Biochemist: The target is the ascorbate-specific PTS system EIIA component from Actinomyces, and the binder is an 88-residue minibinder.

Target sequence: MAVLTLSTALPDTSFRLDVDATDWRDALRLAGEGLTASGAATPEYTEEMIAAVEEHGPYIVIAPGLALAHSRPSPAVLHTGMSWVRLTHPVDFGSPNDPVRHIIGLAAKDEREHLDVMAALARALSDPVARTELDRAPTPAALRALLDPNSTDTTTSTGLEEE

Starting binder: QEEEEEEEEEEEELERRLLKLVREVVESARRIRRRYAENEDVSEEERRALRERKLSKFDFLIALLRAHGFFSREALEKLIRLREEAAQ

Backbone model:
């Protein structure tokens, strides 16, 4: 279980913070660039992600303002890794959750690692209050900290049994 | 044969991990529900916000499962039912 860490899955080179995209395809290309820069996937994976959205619609927009850009496992995935794009101006994917400002890219080597990332995202970002902090995080380290289960509610470790 | 047995074992492990994630989300949502269901001093505005936070946890996981086309339709259906119950 402890093979994947946030520092290895989401290195600084995989972040594109406060950048512009002209449309959702451009946003996915930025997410794919982060995956390629960190060595997780080849450029072909970016085209696979775009094709999946073209074929299936904007299923990757999983919460207001947030998309999880991914495709099925493929030879284009070199190892499990992630990327993170934060846009200065959000884009529309055609989803009820539009407009999207945050795109998390995911290249997963197999289904188990895929599920592990999903679990981390659900634990960290399923609460809309937690998601409001994504816009303000100043650095890759700050964004990784928001995904770290040990940093969530750390101020409540002094005896609060409820959230 | 051996390849088929490995696929079945992987599916069972994925199912166990998925059910664990569902239980974690359910427990987190139940904790939020207890804050507003058992405390009459909570304002109407705070009650609405806590209910929305509770439901968002279910909706997030449901959207994740649908986006990834995960194998266990049973786990997704159970989560949808639990979400509907939580909305009452």
């Amino acid at each position: 279980m402890a093979v994947l860490t946030l520092s290895t899955a989401l290195p600084d080179t995989s972040f594109r913070l406060d950048v512009d995209a002209t449309d959702w395809r451009d946003a996915l290309r930025l997410a794919g660039e982060g995956l390629t820069a960190s060595g997780a996937a080849t450029p072909e994976y970016t085209e696979e992600m775009i094709a999946a959205v073209e074929e299936h619609g904007p299923y990757i927009v999983i919460a207001p303002g947030l998309a999880l850009a991914h495709s099925r496992p493929s030879p284009a995935v070199l190892h499990t890794g992630m990327s993170w794009v934060r846009l200065t101006h959000p884009v529309d994917f055609g989803s009820p959750n539009d407009p999207v400002r945050h795109i998390i890219g995911l290249a997963a080597k197999d289904e188990r690692e895929h599920l592990d990332v999903m679990a981390a995202l659900a634990r960290a970002l399923s609460d809309p209050v937690a998601r409001t902090e994504l816009d303000r995080a100043p650095t890759p380290a700050a964004l990784r900290a928001l995904l770290d289960p040990n940093s969530t509610d750390t101020t409540t470790s002094t005896g609060l049994e409820e959230e | 044969q051996e390849e088929e047995e490995e696929e079945e074992e992987e599916e069972e492990e994925l199912e166990r991990r998925l059910l664990k994630l569902v239980r974690e989300v359910v427990e987190s949502a139940r904790r939020i529900r207890r804050r507003y269901a058992e405390n009459e001093d909570v304002s109407e505005e705070e009650r609405r916000a806590l209910r929305e936070r509770k439901l968002s946890k279910f909706d997030f996981l449901i959207a994740l499962l649908r986006a990834h086309g995960f194998f266990s339709r049973e786990a997704l259906e159970k989560l949808i039912r639990l979400r509907e119950e939580a909305a009452q």

What is the site like?

Structural biologist: It is a largely hydrophobic patch, including target I62, L115, M118, A122 and L125, bordered by acidic E111, D116 and D127. The binder lays two helices across it. All structures and outcomes here are computed, not measured.

Biochemist: Evaluate binder mutation A67S: better, worse, or equivalent?

Structural biologist: Equivalent, by prediction. On helix 2, either residue rests against target Y59 and makes a backbone hydrogen bond to target H70. The hydroxyl adds no contact, and the starting design remains the current lead.

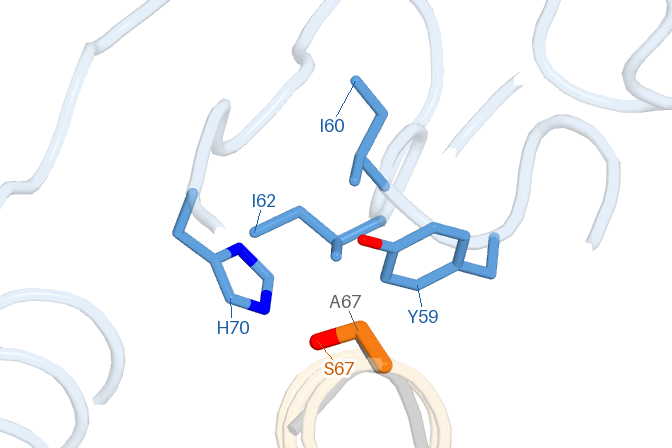
A67S beside target Y59, I62 and H70, with the old side chain gray, the new one orange and target residues blue. The close-ups each come from a single predicted structure, whose polar contacts are dashed; only those that persist from model to model count as bonds in the text.

Biochemist: Tighter or looser binding after L18M, F60L, L65V and H68N?

Structural biologist: Far looser in the prediction, with no reliable placement. Binder F60 nestled among target I62, A63, L66, L121 and L125, binder H68 hydrogen-bonded to target H114, and both leucines only grazed the target. Losing the two rings may leave gaps, but no mutation is isolated.

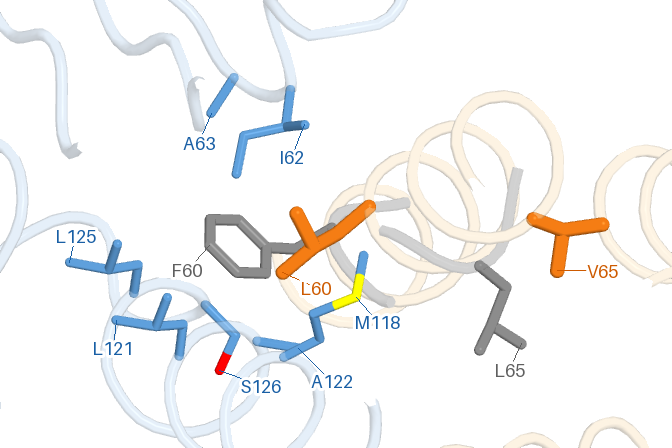
F60L and L65V near target I62, M118, L121 and L125.

Biochemist: How does binding shift, if at all, with A67F?

Structural biologist: Predicted binding shifts sharply downward, leaving no trustworthy pose. Since alanine and serine both fit against target Y59, the ring is probably too bulky.

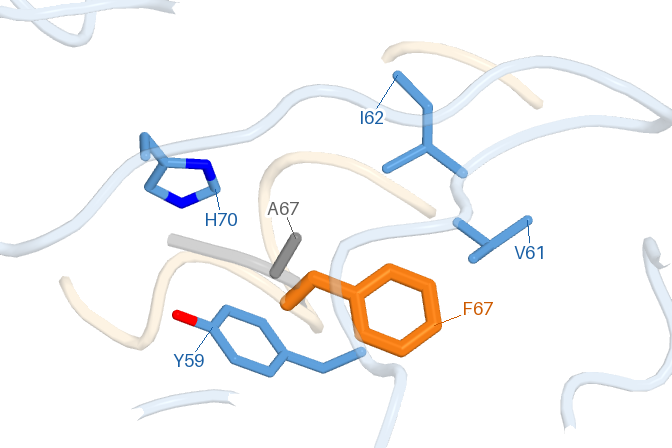
A67F beside target Y59, I62 and H70.

Biochemist: Is binding better after E13M, or not?

Structural biologist: Not better; it is modelled as about unchanged, so E13 stays. Both side chains merely brush target R112 from helix 1, so the charge seems to matter little.

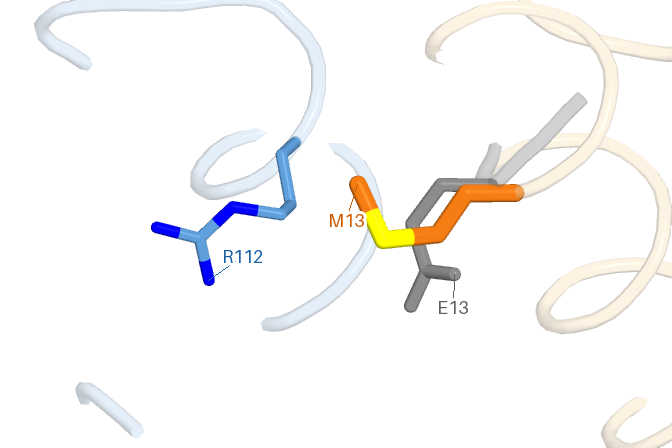
E13M beside target R112.

Biochemist: Tell me whether K57L affects binding.

Structural biologist: It seems to: predicted binding weakens greatly. This helix 2 lysine lay against target S126, and the variant has no dependable pose. Leucine may suit that polar edge poorly, though the old contact hardly explains so large a loss.

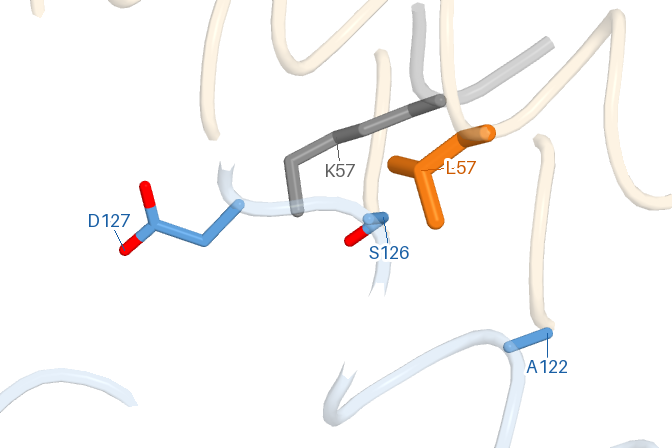
K57L near target A122, S126 and D127.

Biochemist: Evaluate R17F, L18W and F60Y together: better, worse, or equivalent?

Structural biologist: Much worse, as computed, and the binder cannot be placed reliably. Phenylalanine cannot keep binder R17's salt bridge to target D116, tryptophan adds bulk near target L115, and tyrosine brings a hydroxyl to binder F60's greasy pocket. Any could contribute.

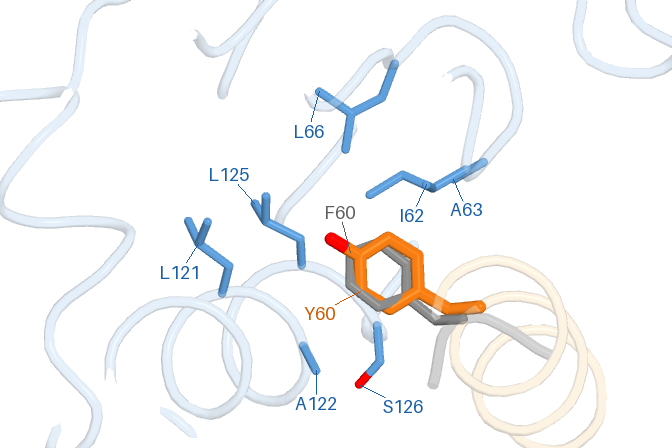
F60Y among target I62, L66, L121 and L125.

Biochemist: Tighter or looser after R35F, R53H, L64Y and F71Y?

Structural biologist: Far looser, by prediction, with no credible pose. Binder R53 formed a salt bridge with target D127, and binder L64 sat against target I62, M118 and A122. The other two had little or no contact, so I suspect a lost charge pair or crowding.

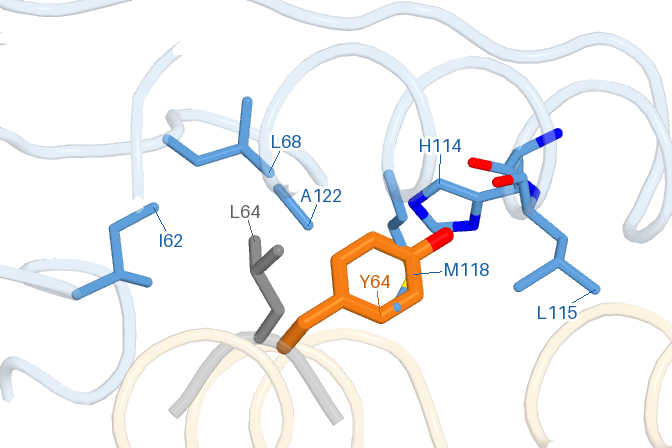
L64Y laid onto the earlier design's pose, near target I62, M118 and A122.

Biochemist: How does binding shift with I32L, R35A, K54M and A67S?

Structural biologist: It shifts upward in the prediction, and this becomes the current lead. Binder positions 32, 35 and 54 have no steady target contact before or after, while S67 keeps alanine's contacts. A67S alone was neutral, which points to the others or the combination, but the contacts don't explain the gain.

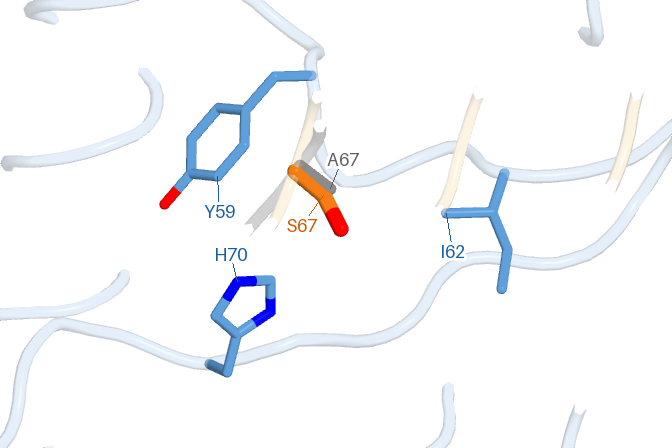
A67S near target Y59, I62 and H70.

Biochemist: Is binding better after binder mutation A63R, or not?

Structural biologist: Not better; predicted binding is about the same, so it isn't kept. Arginine leans on target I62 as alanine did, suggesting room on this part of helix 2, but gains no salt bridge.

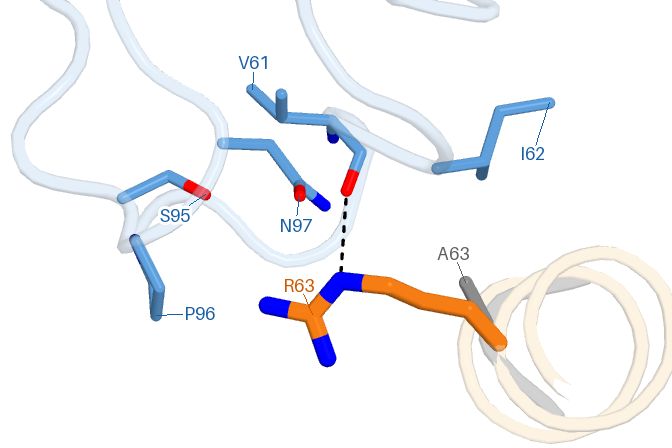
A63R near target I62, P96 and N97.

Biochemist: Tell me whether F60K affects binding.

Structural biologist: It seems to: modelled binding weakens severely, and no reliable pose remains. The ring was surrounded by target I62, L66, L121 and L125, where burying a charge is probably costly.

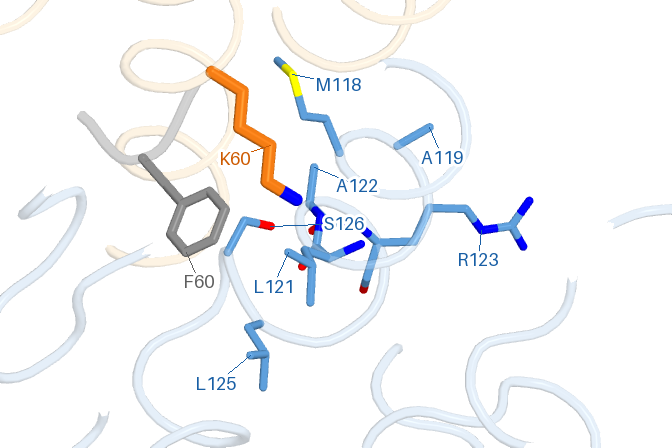
F60K laid onto the earlier design's pose, near target L121, A122 and L125.

Biochemist: Evaluate L14R, L21Q, V25A and A63Q: better, worse, or equivalent?

Structural biologist: A much worse predicted binder. Position 14 loses its packing against target E111 and R112, and position 25 its faint touch on target A122. The glutamines keep the old contacts with target A119 and I62. Binder R17's salt bridge and binder K57's hydrogen bond to target S126 also go. Perhaps a less hydrophobic helix 1 seats poorly.

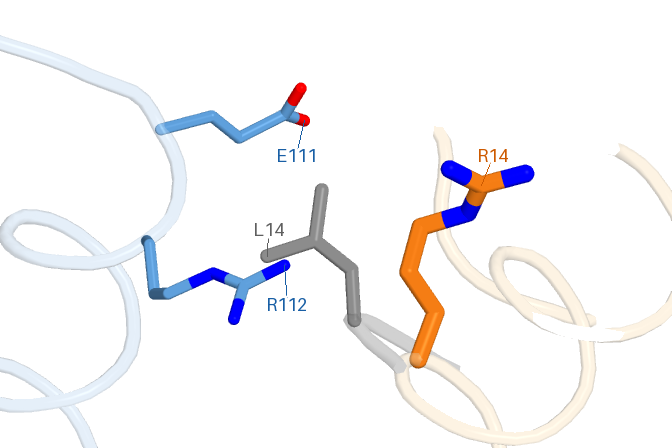
L14R beside target E111 and R112.

Biochemist: Tighter or looser after L64Y alone?

Structural biologist: Far looser, as computed, without a dependable pose. Leucine fitted between target I62, M118 and A122, where tyrosine is probably too large. This mutation could by itself account for the earlier loss with R35F, R53H and F71Y, though that doesn't clear them.

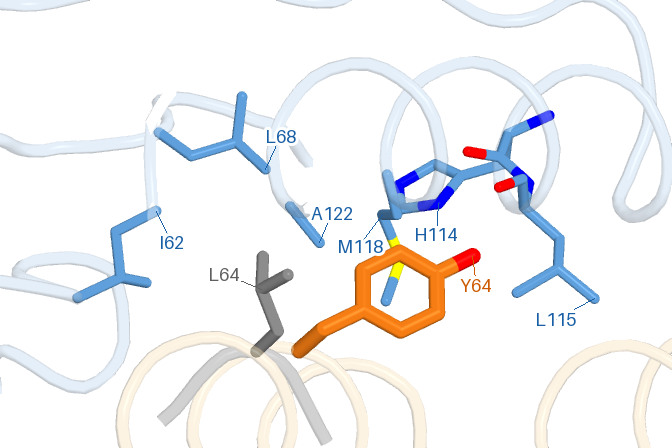
L64Y laid onto the earlier design's pose, among target I62, M118 and A122.

Biochemist: How does binding shift, if at all, with L64R?

Structural biologist: Steeply downward in the prediction, again with no trustworthy placement. Arginine brings length and charge to the same nonpolar spot. Both replacements suggest a need for a compact hydrophobic side chain.

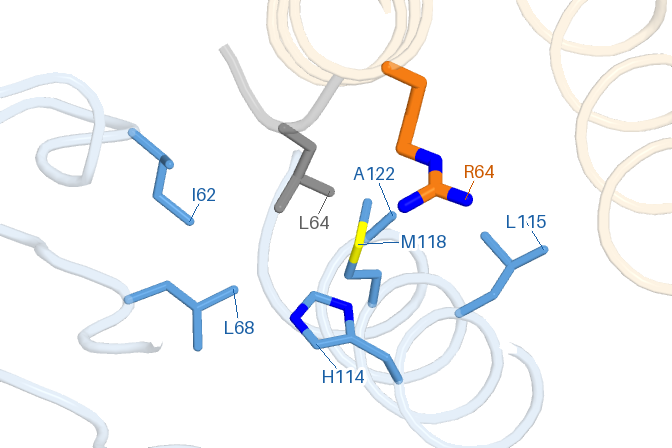
L64R laid onto the earlier design's pose, among target I62, M118 and A122.

Biochemist: Is binding better after binder mutation A63N, or not?

Structural biologist: Better, yes, by prediction, and it joins the current lead. Asparagine keeps the packing against target I62 and hydrogen-bonds to its backbone. Alanine, arginine and glutamine made no such bond, so the short amide's reach may explain the gain. Meanwhile, binder L14 takes over from L18 against target L115, and binder L64 loses target I62.

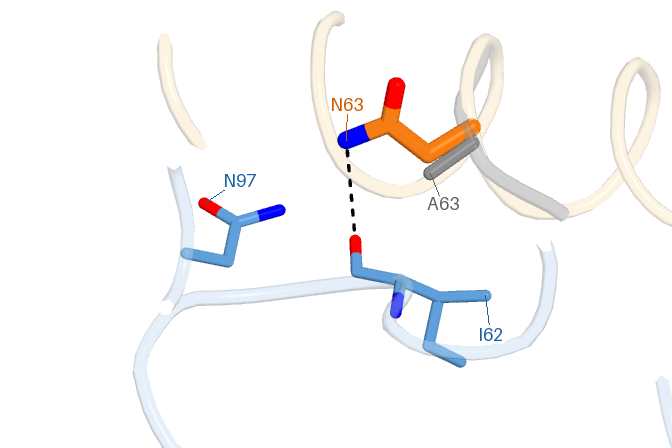
A63N beside target I62 and N97.

Biochemist: Tell me whether E2G, S56G and F70K together affect binding.

Structural biologist: They seem to: predicted binding improves, and all three enter the current lead. In a binder loop, F70 lay against target E111, L115 and M118, whereas K70 forms a salt bridge with E111. Binder H68 now hydrogen-bonds to target E111 instead of H114 and leaves target H70, while binder F60 loses target L66. Binder position 56 loosens its contact with target P128, and position 2 has no steady contact either way. The charge pair is a plausible cause, but isn't isolated.

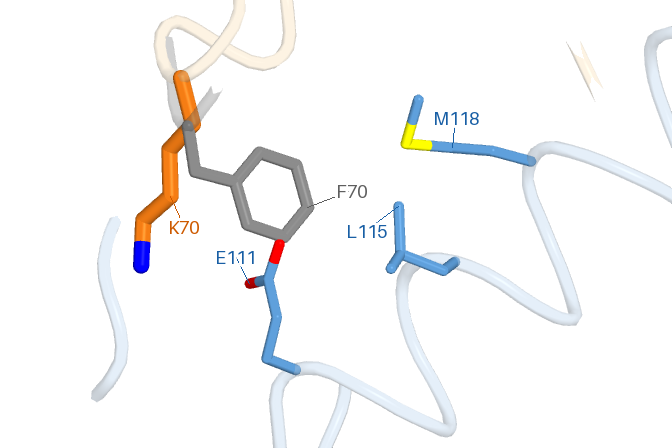
F70K near target E111, L115 and M118.

Biochemist: Evaluate Q1S, L18A and V25I: better, worse, or equivalent?

Structural biologist: Worse, as modelled. Binder A18 and I25 settle against target L115 and A122, which their predecessors only grazed, and position 1 stays out of contact. However, binder K57 loses its hydrogen bond to target S126, and binder R17 and L21 lose packing against target R112 and M118. The new packing may come at the expense of more useful contacts.

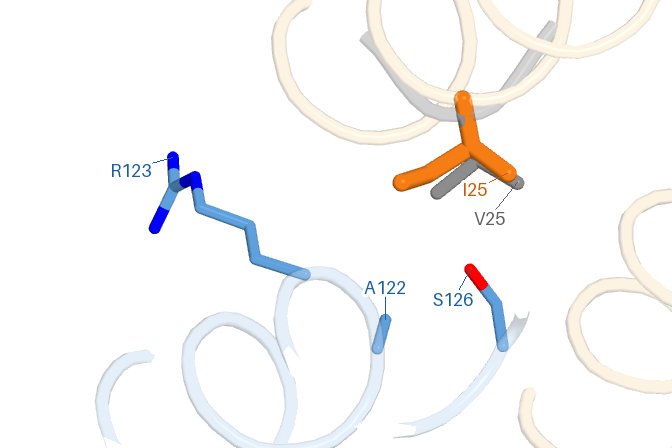
V25I near target A122, R123 and S126.

Biochemist: Tighter or looser after E10D, L14Q, R53E and K70R?

Structural biologist: Far looser, by prediction. R53E replaces the salt bridge to target D127 with neighboring negative charges, and K70R gives up the bridge to target E111. L14Q loses target R112, while binder position 10 has no steady contact before or after. Disrupted charge pairing is a likely cause, though this trial cannot apportion blame.

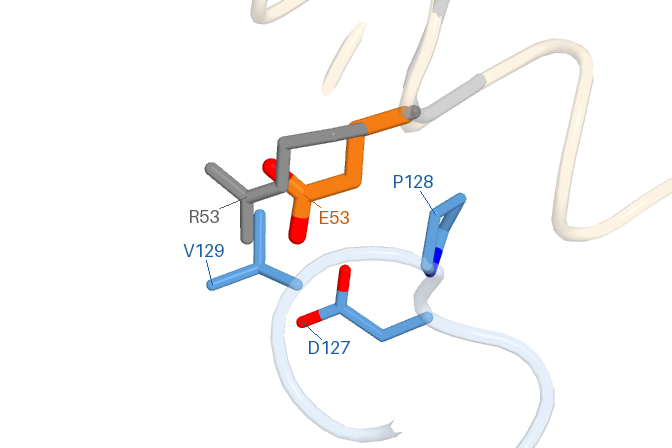
R53E beside target D127, P128 and V129.

Biochemist: Which design comes out best overall?

Structural biologist: The one carrying E2G, I32L, R35A, K54M, S56G, A63N, A67S and F70K. It is predicted to bind far better than the start, with a confidently modelled interface.

Final binder: QGEEEEEEEEEEELERRLLKLVREVVESARRLRRAYAENEDVSEEERRALRERMLGKFDFLINLLRSHGKFSREALEKLIRLREEAAQ

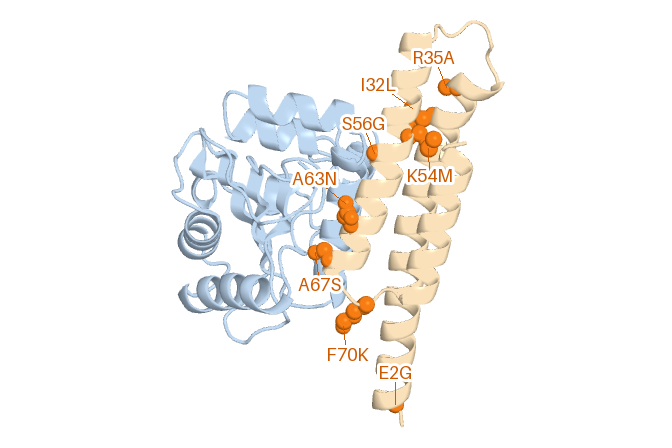
The final complex, with the target pale blue, the binder pale orange and side chains that differ from the start as orange spheres.

Biochemist: So what does this target want from a binder?

Structural biologist: The predictions favor a closely fitted hydrophobic center: binder F60 among target I62, L121 and L125, binder L64 on target M118, and binder L14 and L21 along the target's helix. Beside it, they favor a small residue at binder position 67 and asparagine at 63, reaching the backbone of target I62.

Around the rim, they favor positive charges facing the target's acids, with binder R17, R53 and K70 paired to target D116, D127 and E111, respectively. Binder K57 and H68 add hydrogen bonds to target S126 and E111. Support for positions 14, 17, 21, 53, 68 and 70 comes only from contacts and combined mutations, so it is less certain.

The predictions argue against positive charge at binder positions 60 or 64, aromatic bulk at 64 or 67, leucine at 57, and probably an acid facing target D127.